# An antibody Fv against a bacterial nucleotidyl transferase domain

The binder covers a surface made of an exposed loop, the start of the helix that follows it, the ends of nearby strands and a proline-rich stretch. This surface belongs to a polymerase nucleotidyl transferase domain-containing protein from the Terrabacteria group, of which the sequence below may be a single domain.

Target sequence: MLAVAEIADGVKEVAADYPVERIELFGSYAQNRATDNSDVDLLVEFTSLAVSLLTLSSLRRNLENRLGVSVDLVHLPLPEGSFLDVGETVMLYER

Starting Fv: VH: EVQLLESGGGLVQPGGSLRLTCATSGFTFDDYLMSWVRQAPGKGLEWVSSYREINGLKYYADSVKGRFTISRDNSKSTLSLHMNSLRAEDSALYFCAKLEISDDDGAGLGSWGQGTLVTVSS VL: DIQMTQSPSTLSASVGDRVTITCRASQSIYKLLAWYQQKPGKAPKLLIYTASNLQSGVPSRFSGSGSGTEFTLTISSLQPDDFATYYCQHDKRRSMTFGQGTKVEIK

The two are predicted to dock like this:
């Protein structure tokens, strides 16, 4: 199980090579309820609404490789009408 | 060969509603971003709305937010723009356009329809 | 929201002239800028993406440069086919705002 500081360090290292505007942590890790089986849940906003499919796939893979755990990426903005309550978030990276 | 054909334009009174449709063909269902762009007579281009297929996200210009809804019907390969609370300033030729995204994240609206005319007049 | 301002609004030029059109963004858009050409009664045509990359099929006399907030479109030697209106557009984050346009007219 990762500490939030370890997640932040890994995210900052990977995100610097991608067209990412910001990344926030949410879910069990952000709420200090994570277990050894928990995914790292990330909100991501890209610099453009038009980021390529190759870039999207590469980002998730490199984050998982760097962190050694499954990563769920939720793309910002949240869809209109979504009831997903992400709760309190932790800013991990901002361009 | 990408083909885009808009329809559904017409004359409508202020406060009315109209549904525009863009029939699409000639590209694969991998990932794409579709846009509506309008042009009032003798005026410049104005971006209206975009829909990103891979994540289903919808984007709107501030001038239409809350009044217009973009949607996609994958079974019919169509993009729609449902316009409510129409105003005189919404009168324009409405283009459907497809964003070309290069592998290095370069992007531009590379394919365009011929447009469908919307006139909002009392 | 990000505002895009083109200058000049109208430009008169002769065949063979070097033409430069400027686009300014109200905040940094990195290199997320495209240029379009539009002739009366026609749909716009993509010329340049990512500030400086020439779209396939566009003549090499067109070029783009810039980053951040200031961008230029240059036509190195204006041809009769180039009399048109030109638009810049950003695609930063959540919107795709156009500039107001620059009309290039024959002198």
């Amino acid at each position: 199980m990762l500490a939030v500081a370890e997640i932040a360090d890994g995210v900052k290292e990977v995100a610097a090579d991608y067209p990412v505007e910001r990344i926030e942590l949410f879910g069990s890790y952000a709420q200090n309820r994570a277990t050894d089986n928990s995914d790292v849940d990330l909100l991501v906003e890209f610099t453009s609404l038009a980021v390529s499919l190759l870039t999207l796939s590469s980002l998730r893979r490199n984050l998982e490789n760097r962190l050694g755990v499954s990563v769920d990426l939720v793309h910002l903005p949240l869809p209109e009408g979504s009831f997903l309550d992400v709760g309190e978030t932790v800013m991990l990276y901002e361009r | 060969e990408v083909q885009l054909l808009e329809s559904g334009g017409g004359l409508v009174q202020p406060g009315g509603s109209l549904r525009l449709t863009c029939a699409t063909s000639g590209f694969t269902f991998d990932d794409y971003l579709m846009s509506w762009v309008r042009q009032a007579p003798g005026k410049g281009l104005e971006w209206v709305s975009s829909y990103r297929e891979i994540n289903g996200l919808k984007y709107y210009a501030d001038s239409v937010k809350g009044r217009f809804t973009i949607s996609r019907d994958n079974s019919k390969s169509t993009l729609s723009l449902h316009m409510n609370s129409l105003r005189a300033e919404d009168s324009a030729l409405y283009f459907c356009a497809k964003l070309e995204i290069s592998d290095d994240d370069g992007a531009g609206l590379g394919s365009w329809g011929q447009g469908t005319l919307v006139t909002v007049s009392s | 929201d990000i505002q895009m301002t083109q200058s000049p609004s109208t430009l008169s030029a002769s065949v063979g002239d070097r033409v430069t059109i400027t686009c300014r963004a109200s905040q940094s858009i990195y290199k997320l800028l495209a240029w379009y050409q539009q002739k009366p009664g026609k749909a716009p045509k993509l010329l340049i993406y990512t500030a400086s990359n020439l779209q396939s099929g566009v003549p090499s006399r067109f070029s783009g440069s810039g980053s951040g907030t200031e961008f230029t479109l240059t036509i190195s030697s204006l041809q009769p086919d180039d009399f048109a209106t030109y638009y810049c557009q950003h695609d930063k984050r959540r919107s795709m705002t156009f500039g107001q346009g620059t009309k290039v007219e024959i002198k």

All structures and shifts in binding described here come from computation, not experiment. Numbering is sequential along each chain. Binder residues carry the prefix VH or VL, and unprefixed residues belong to the target.

The exposed loop runs from T47 to S52 and leads into helix residues L53 to L56. E21, R22 and E45 form a charged patch on the strands, and H75 to E80 span the proline-rich stretch. Each variant is compared with the parent sequence, the best design up to that point.

## VL CDR3 at the charged patch

After VL R93->S, the binder is predicted to match the parent sequence in affinity. The arginine lies against E21 and forms a salt bridge with E45, but it also sits near the like-charged R22. Serine gives up these interactions and keeps the backbone hydrogen bonds to T47 and L49, suggesting that the arginine side chain brings little net benefit.

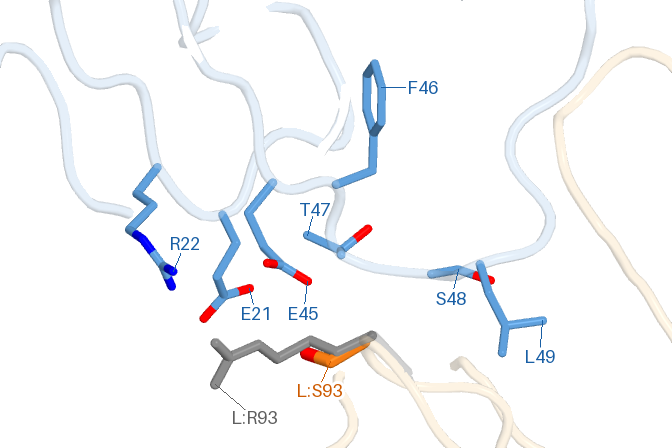
VL R93->S near E21, R22 and E45, with the old side chain in gray, the new one in orange and target residues in blue. Dashes in these pictures mark polar contacts in a single prediction; the text counts only contacts that most of the models share.

Modeled next is VL R93->Y, which appears to impair binding. Tyrosine keeps the backbone bonds and adds a hydrogen bond to E21, while losing the E45 salt bridge. Since serine tolerates that loss, the bulky ring may be the difficulty.

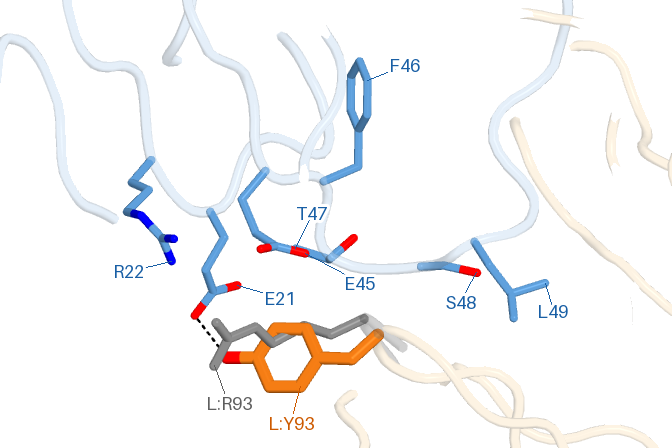
VL R93->Y beside E21, R22, E45 and T47.

## Around the exposed loop

The VH D105->N mutant looks about even with the parent sequence in the prediction. Asparagine preserves the aspartate's hydrogen bonds to S52 and T55, though it no longer rests against V51 and T55. This CDR3 site seems to need hydrogen bonding more than negative charge.

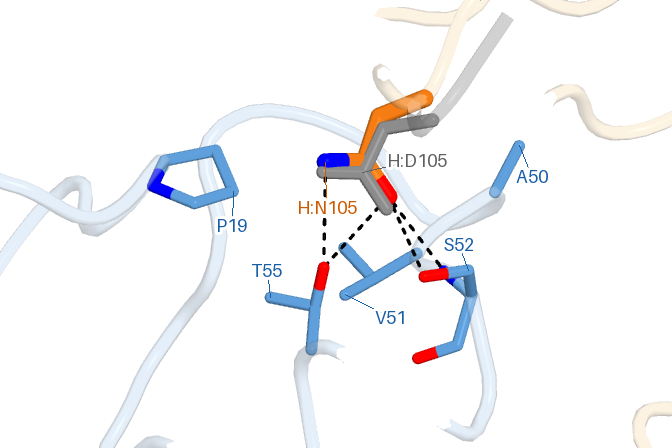
VH D105->N with V51, S52 and T55.

With VH L57->M in place, the target is predicted to be engaged as well as by the parent sequence. Methionine covers P77 and P79 just as leucine does, a conservative exchange over nonpolar proline rings.

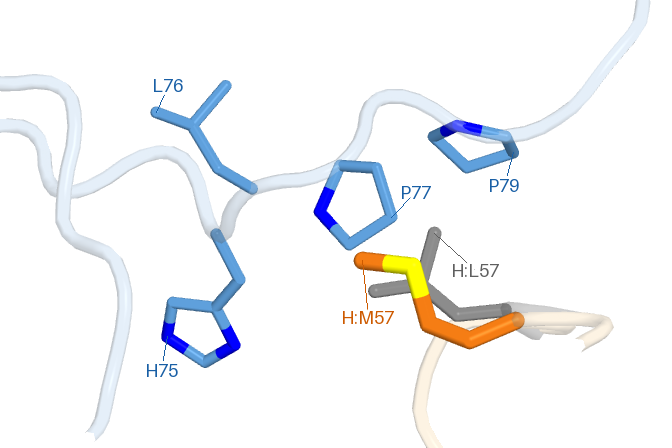
VH L57->M alongside P77 and P79.

The predicted outcome of VH L99->I, VL D91->E and VL R94->L together is a large loss of binding. The isoleucine only grazes L49 and A50, where leucine sat against A50. The glutamate keeps its backbone hydrogen bond to S48 but loses the side-chain bond. VL L94 still touches P77 but cannot pair with E45. The cost cannot be assigned to any one change.

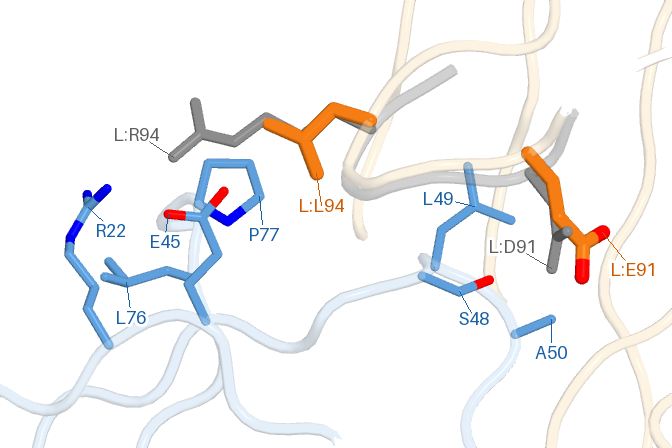
VL D91->E and VL R94->L with E45, S48 and P77.

After VH R52->H, the binder is expected to have lower affinity than the parent sequence. Histidine retains the hydrogen bonds to the L49 and V51 backbone, so the direct contacts do not explain the loss. Elsewhere, VH I101 disengages from S52 and VH D103 from L54, hinting that the shorter side chain alters how the loops sit.

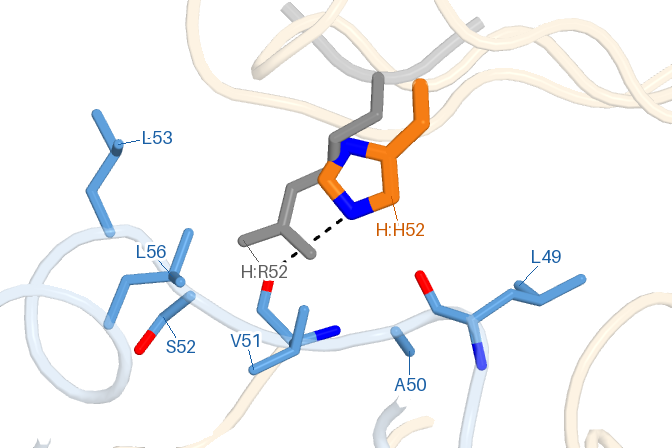
VH R52->H next to L49, A50 and V51.

In the model, VL D91->R appears to weaken binding. The aspartate's hydrogen bonds to S48 disappear, and arginine finds no lasting partner. The binder shifts on the target, breaking contacts between VH R52 and L49, VH I54 and L56, and VH L99 and A50. The long side chain probably does not fit here.

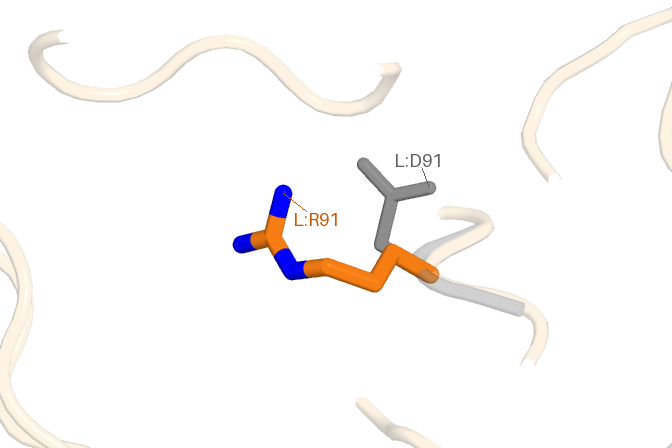
VL D91->R, with the old binder laid onto the new pose and no target residue near enough to draw.

## VL CDR3 and the VH loops

The VL R93->L mutant looks like an improvement in predicted binding. Leucine keeps the backbone bonds to T47 and L49 and lies against both E21 and E45, with no positive charge near R22. A medium-sized aliphatic side chain plausibly fits the carbon portions of these glutamates, where serine is too small to add anything and tyrosine too bulky. This variant becomes the parent sequence.

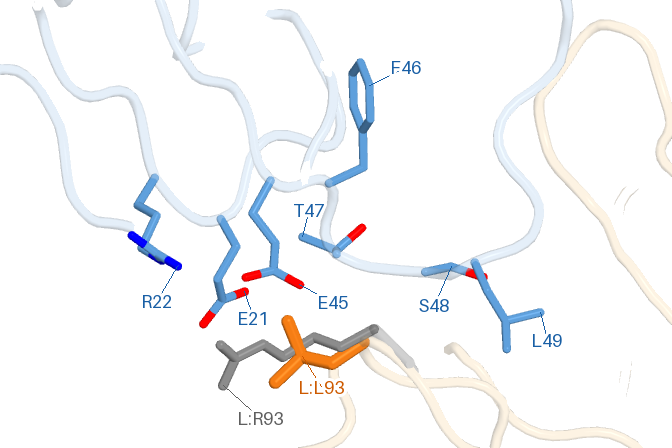
VL R93->L among E21, R22, E45 and T47.

With VH R52->T, VL D91->E and VL R94->K in place, the target is predicted to be engaged far worse than by the parent sequence. The original residues bond to the L49 and V51 backbone, S48 and E45, respectively. The variant yields no reliable binding geometry, so its contacts and the role of each change remain unknown.

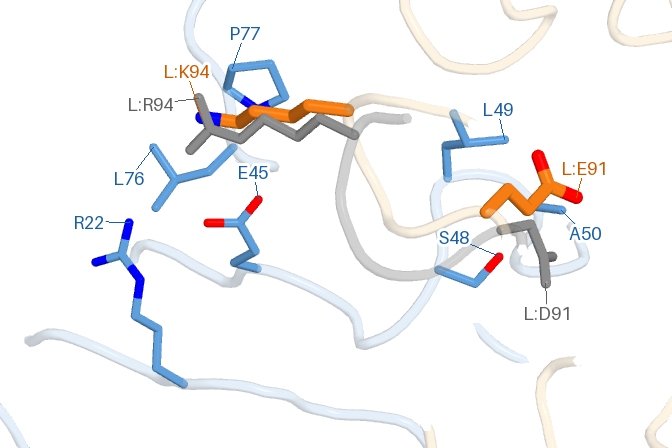
VL D91->E and VL R94->K, laid onto the earlier design's pose near E45, S48 and P77.

The computed outcome of VH D31->W is no real difference in binding. The CDR1 aspartate touches L53, whereas tryptophan makes no consistent contact, and VH R52 loses its bond to the L49 backbone. The position appears to be peripheral.

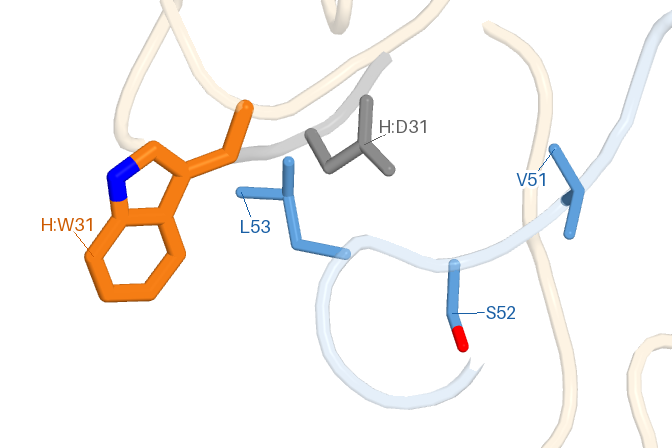
VH D31->W near V51, S52 and L53.

After VL D91->H, the binder is predicted to gain affinity over the parent sequence. Histidine bonds to S48 through both backbone and side chain, as aspartate does, so the contacts alone do not account for the gain. A compact, largely uncharged partner for the serine may be easier to bury than a carboxylate. The change is carried forward.

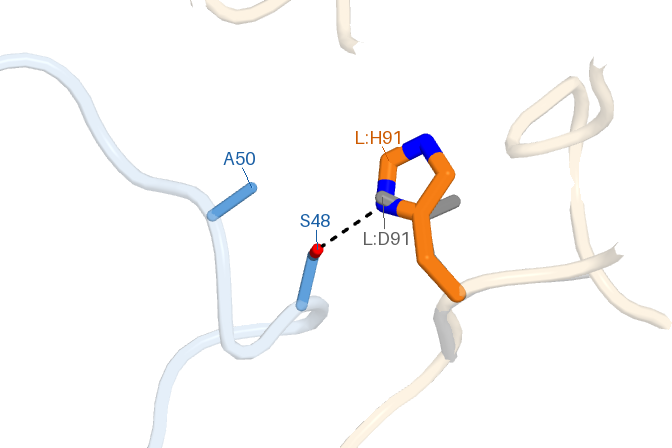
VL D91->H with S48 and A50.

When VH I54->H is modeled, it appears to leave binding unaffected. Both side chains rest against L53 at the start of the helix, and histidine finds no additional partner. Isoleucine stays in the parent sequence.

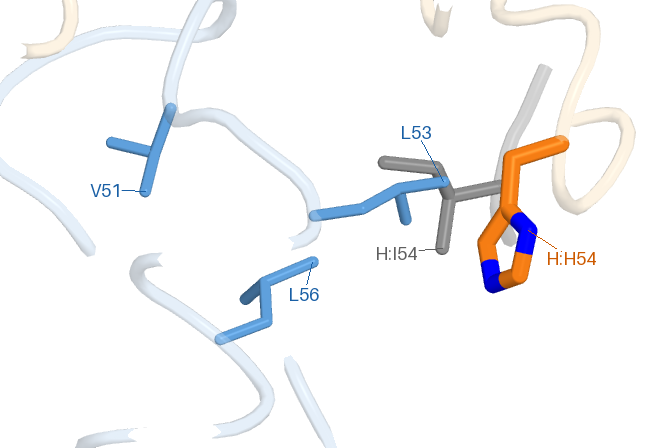
VH I54->H beside V51, L53 and L56.

The mutant combining VH I101->W, VL Y30->Q and VL L32->T looks like a large step backward in the prediction. Tryptophan adds V51 to the isoleucine's contacts with A50 and S52, but VH D103 loses its backbone bond to S52. In VL CDR1, glutamine drops the tyrosine's hydrogen bond to E21 and only brushes T47 and R95, while threonine scarcely reaches T47 and S48. New contacts elsewhere, including a salt bridge from VL K92 to E21, do not compensate. Thinner coverage of T47 is a plausible cause, though no change is isolated.

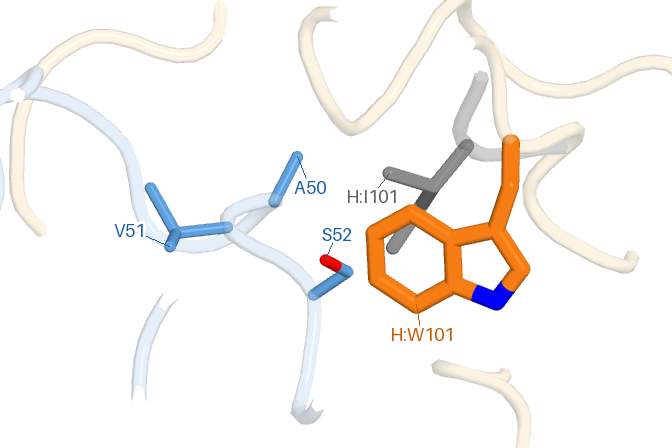
VH I101->W with A50, V51 and S52.

With the reversion VL L93->R in place, the target is predicted to be engaged worse than by the parent sequence. Arginine keeps the backbone bonds and touches E21, but it loses leucine's side-chain contacts with E45 and T47 and forms no salt bridge this time. This supports the idea that fit matters more than charge pairing at this position.

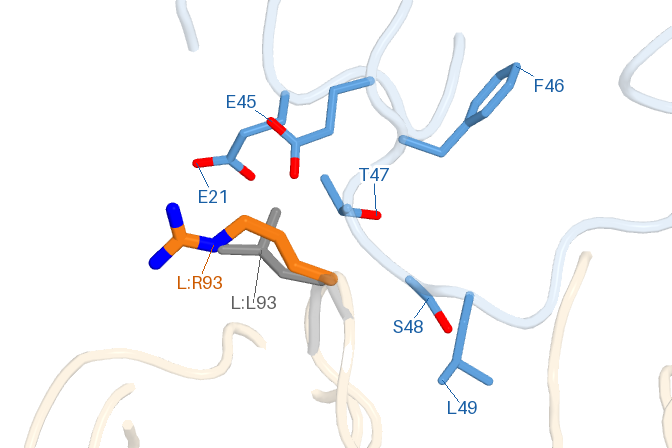
VL L93->R near E21, E45 and T47.

## VH CDR2 and neighboring sites

The predicted outcome of VH I54->H, VH L57->A and VH Y59->F together is a gain in binding. VH H54 keeps the L53 contact and now also touches and hydrogen bonds to H75, while VH N55 loses its bond to that side chain. Alanine retains P77 but releases P79, and phenylalanine covers L49 and P77 as tyrosine does. VH R52 now lies against H75 and bonds to it and to the L76 backbone.

The histidine change is neutral by itself, so the gain seems to need at least one of the others. The smaller alanine may let CDR2 settle closer to H75, but no variant tests this alone. All three changes enter the parent sequence.

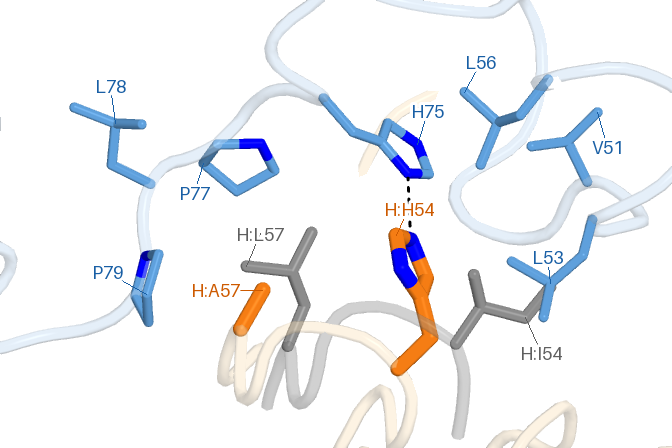
VH I54->H and VH L57->A with L53, H75, P77 and P79.

After VH R52->M, the binder is expected to show a large loss of affinity relative to the parent sequence. Methionine touches L49 and H75 but cannot replace the arginine's hydrogen bonds to H75 and to the L49 and L76 backbone. The salt bridge between VH K58 and E80 also breaks.

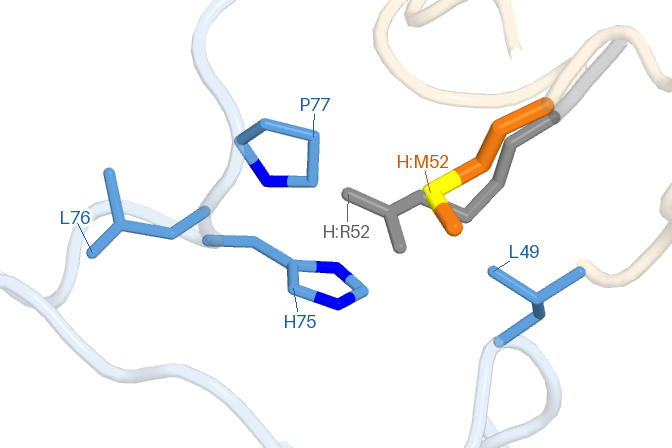
VH R52->M among L49, H75, L76 and P77.

Modeled at the same position, VH R52->F appears to impair binding severely. The ring likewise touches L49 and H75 without hydrogen bonding. CDR2 gains contacts with P77 and P79, but VH D31 and VH H54 leave L53, and the E80 salt bridge is lost. Together with the earlier histidine result, this suggests that the site needs both arginine's reach and its hydrogen-bond donors.

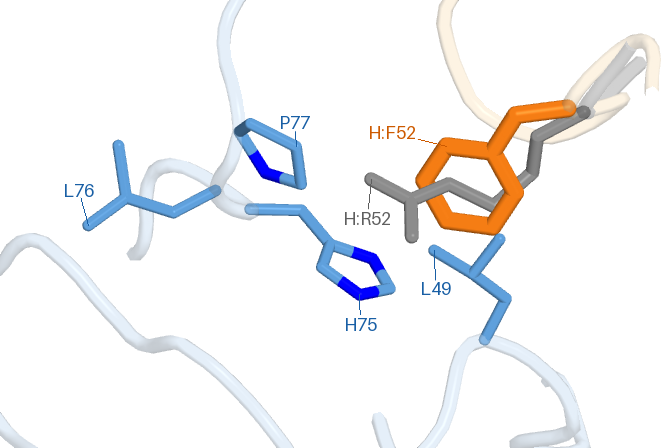
VH R52->F beside L49, H75, L76 and P77.

The mutant carrying VH D31->M, VH K58->D and VL K92->Q looks much weaker than the parent sequence in the prediction. Methionine adds S52 to the L53 contact, and glutamine gains a backbone bond to L49 where lysine only skims T47 and S48. However, VH D58 replaces the salt bridge to E80 with like-charge repulsion. VL Y30 also loses its bond to E21, and VL H91 its backbone bond to S48. The charge reversal is a likely contributor, though it is not tested separately.

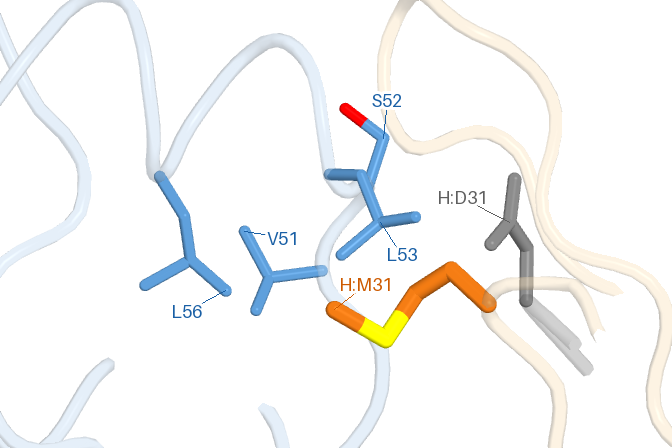
VH D31->M with V51, S52, L53 and L56.

## What the target asks of a binder

The best design overall carries VH I54->H, VH L57->A, VH Y59->F, VL D91->H and VL R93->L. It is predicted to bind far better than the starting Fv, and its interface is modeled with confidence.

Final Fv: VH: EVQLLESGGGLVQPGGSLRLTCATSGFTFDDYLMSWVRQAPGKGLEWVSSYREHNGAKFYADSVKGRFTISRDNSKSTLSLHMNSLRAEDSALYFCAKLEISDDDGAGLGSWGQGTLVTVSS VL: DIQMTQSPSTLSASVGDRVTITCRASQSIYKLLAWYQQKPGKAPKLLIYTASNLQSGVPSRFSGSGSGTEFTLTISSLQPDDFATYYCQHHKLRSMTFGQGTKVEIK

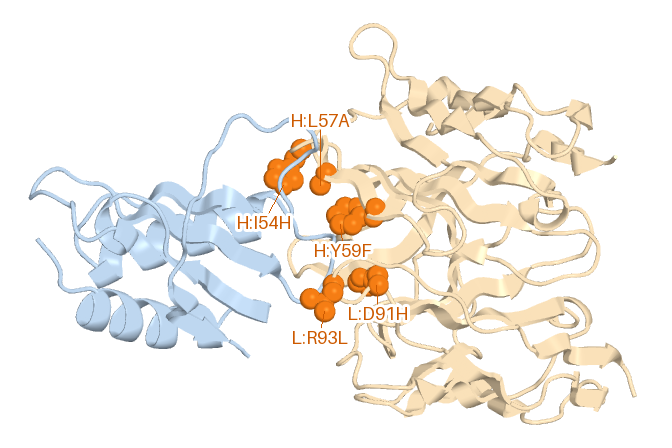
The whole final complex, with the target in pale blue, the binder in pale orange and side chains that differ from the start as orange spheres.

The predictions favor a binder that hydrogen bonds along the exposed loop and surrounds it with nonpolar side chains. Arginine at VH 52 bridges the L49 backbone to H75 and L76. Histidine at VL 91 suits S48, and either aspartate or asparagine at VH 105 serves S52 and T55. VH L33, VH F59 and VL M96 enclose L49, while VH L99 and VH I101 cover A50.

At the charged patch, the models prefer leucine at VL 93, with VL R94 supplying the salt bridge to E45. Along the proline-rich stretch they favor VH H54, VH A57 and VH F59 as a set. VH K58 opposite E80, and VL Y30 and VL L32 over T47, appear worth keeping, although that evidence comes only from combined changes.

The predictions argue against shorter or nonpolar replacements for VH R52, arginine at VL 91, tyrosine or arginine at VL 93 and, less certainly, a negative charge facing E80.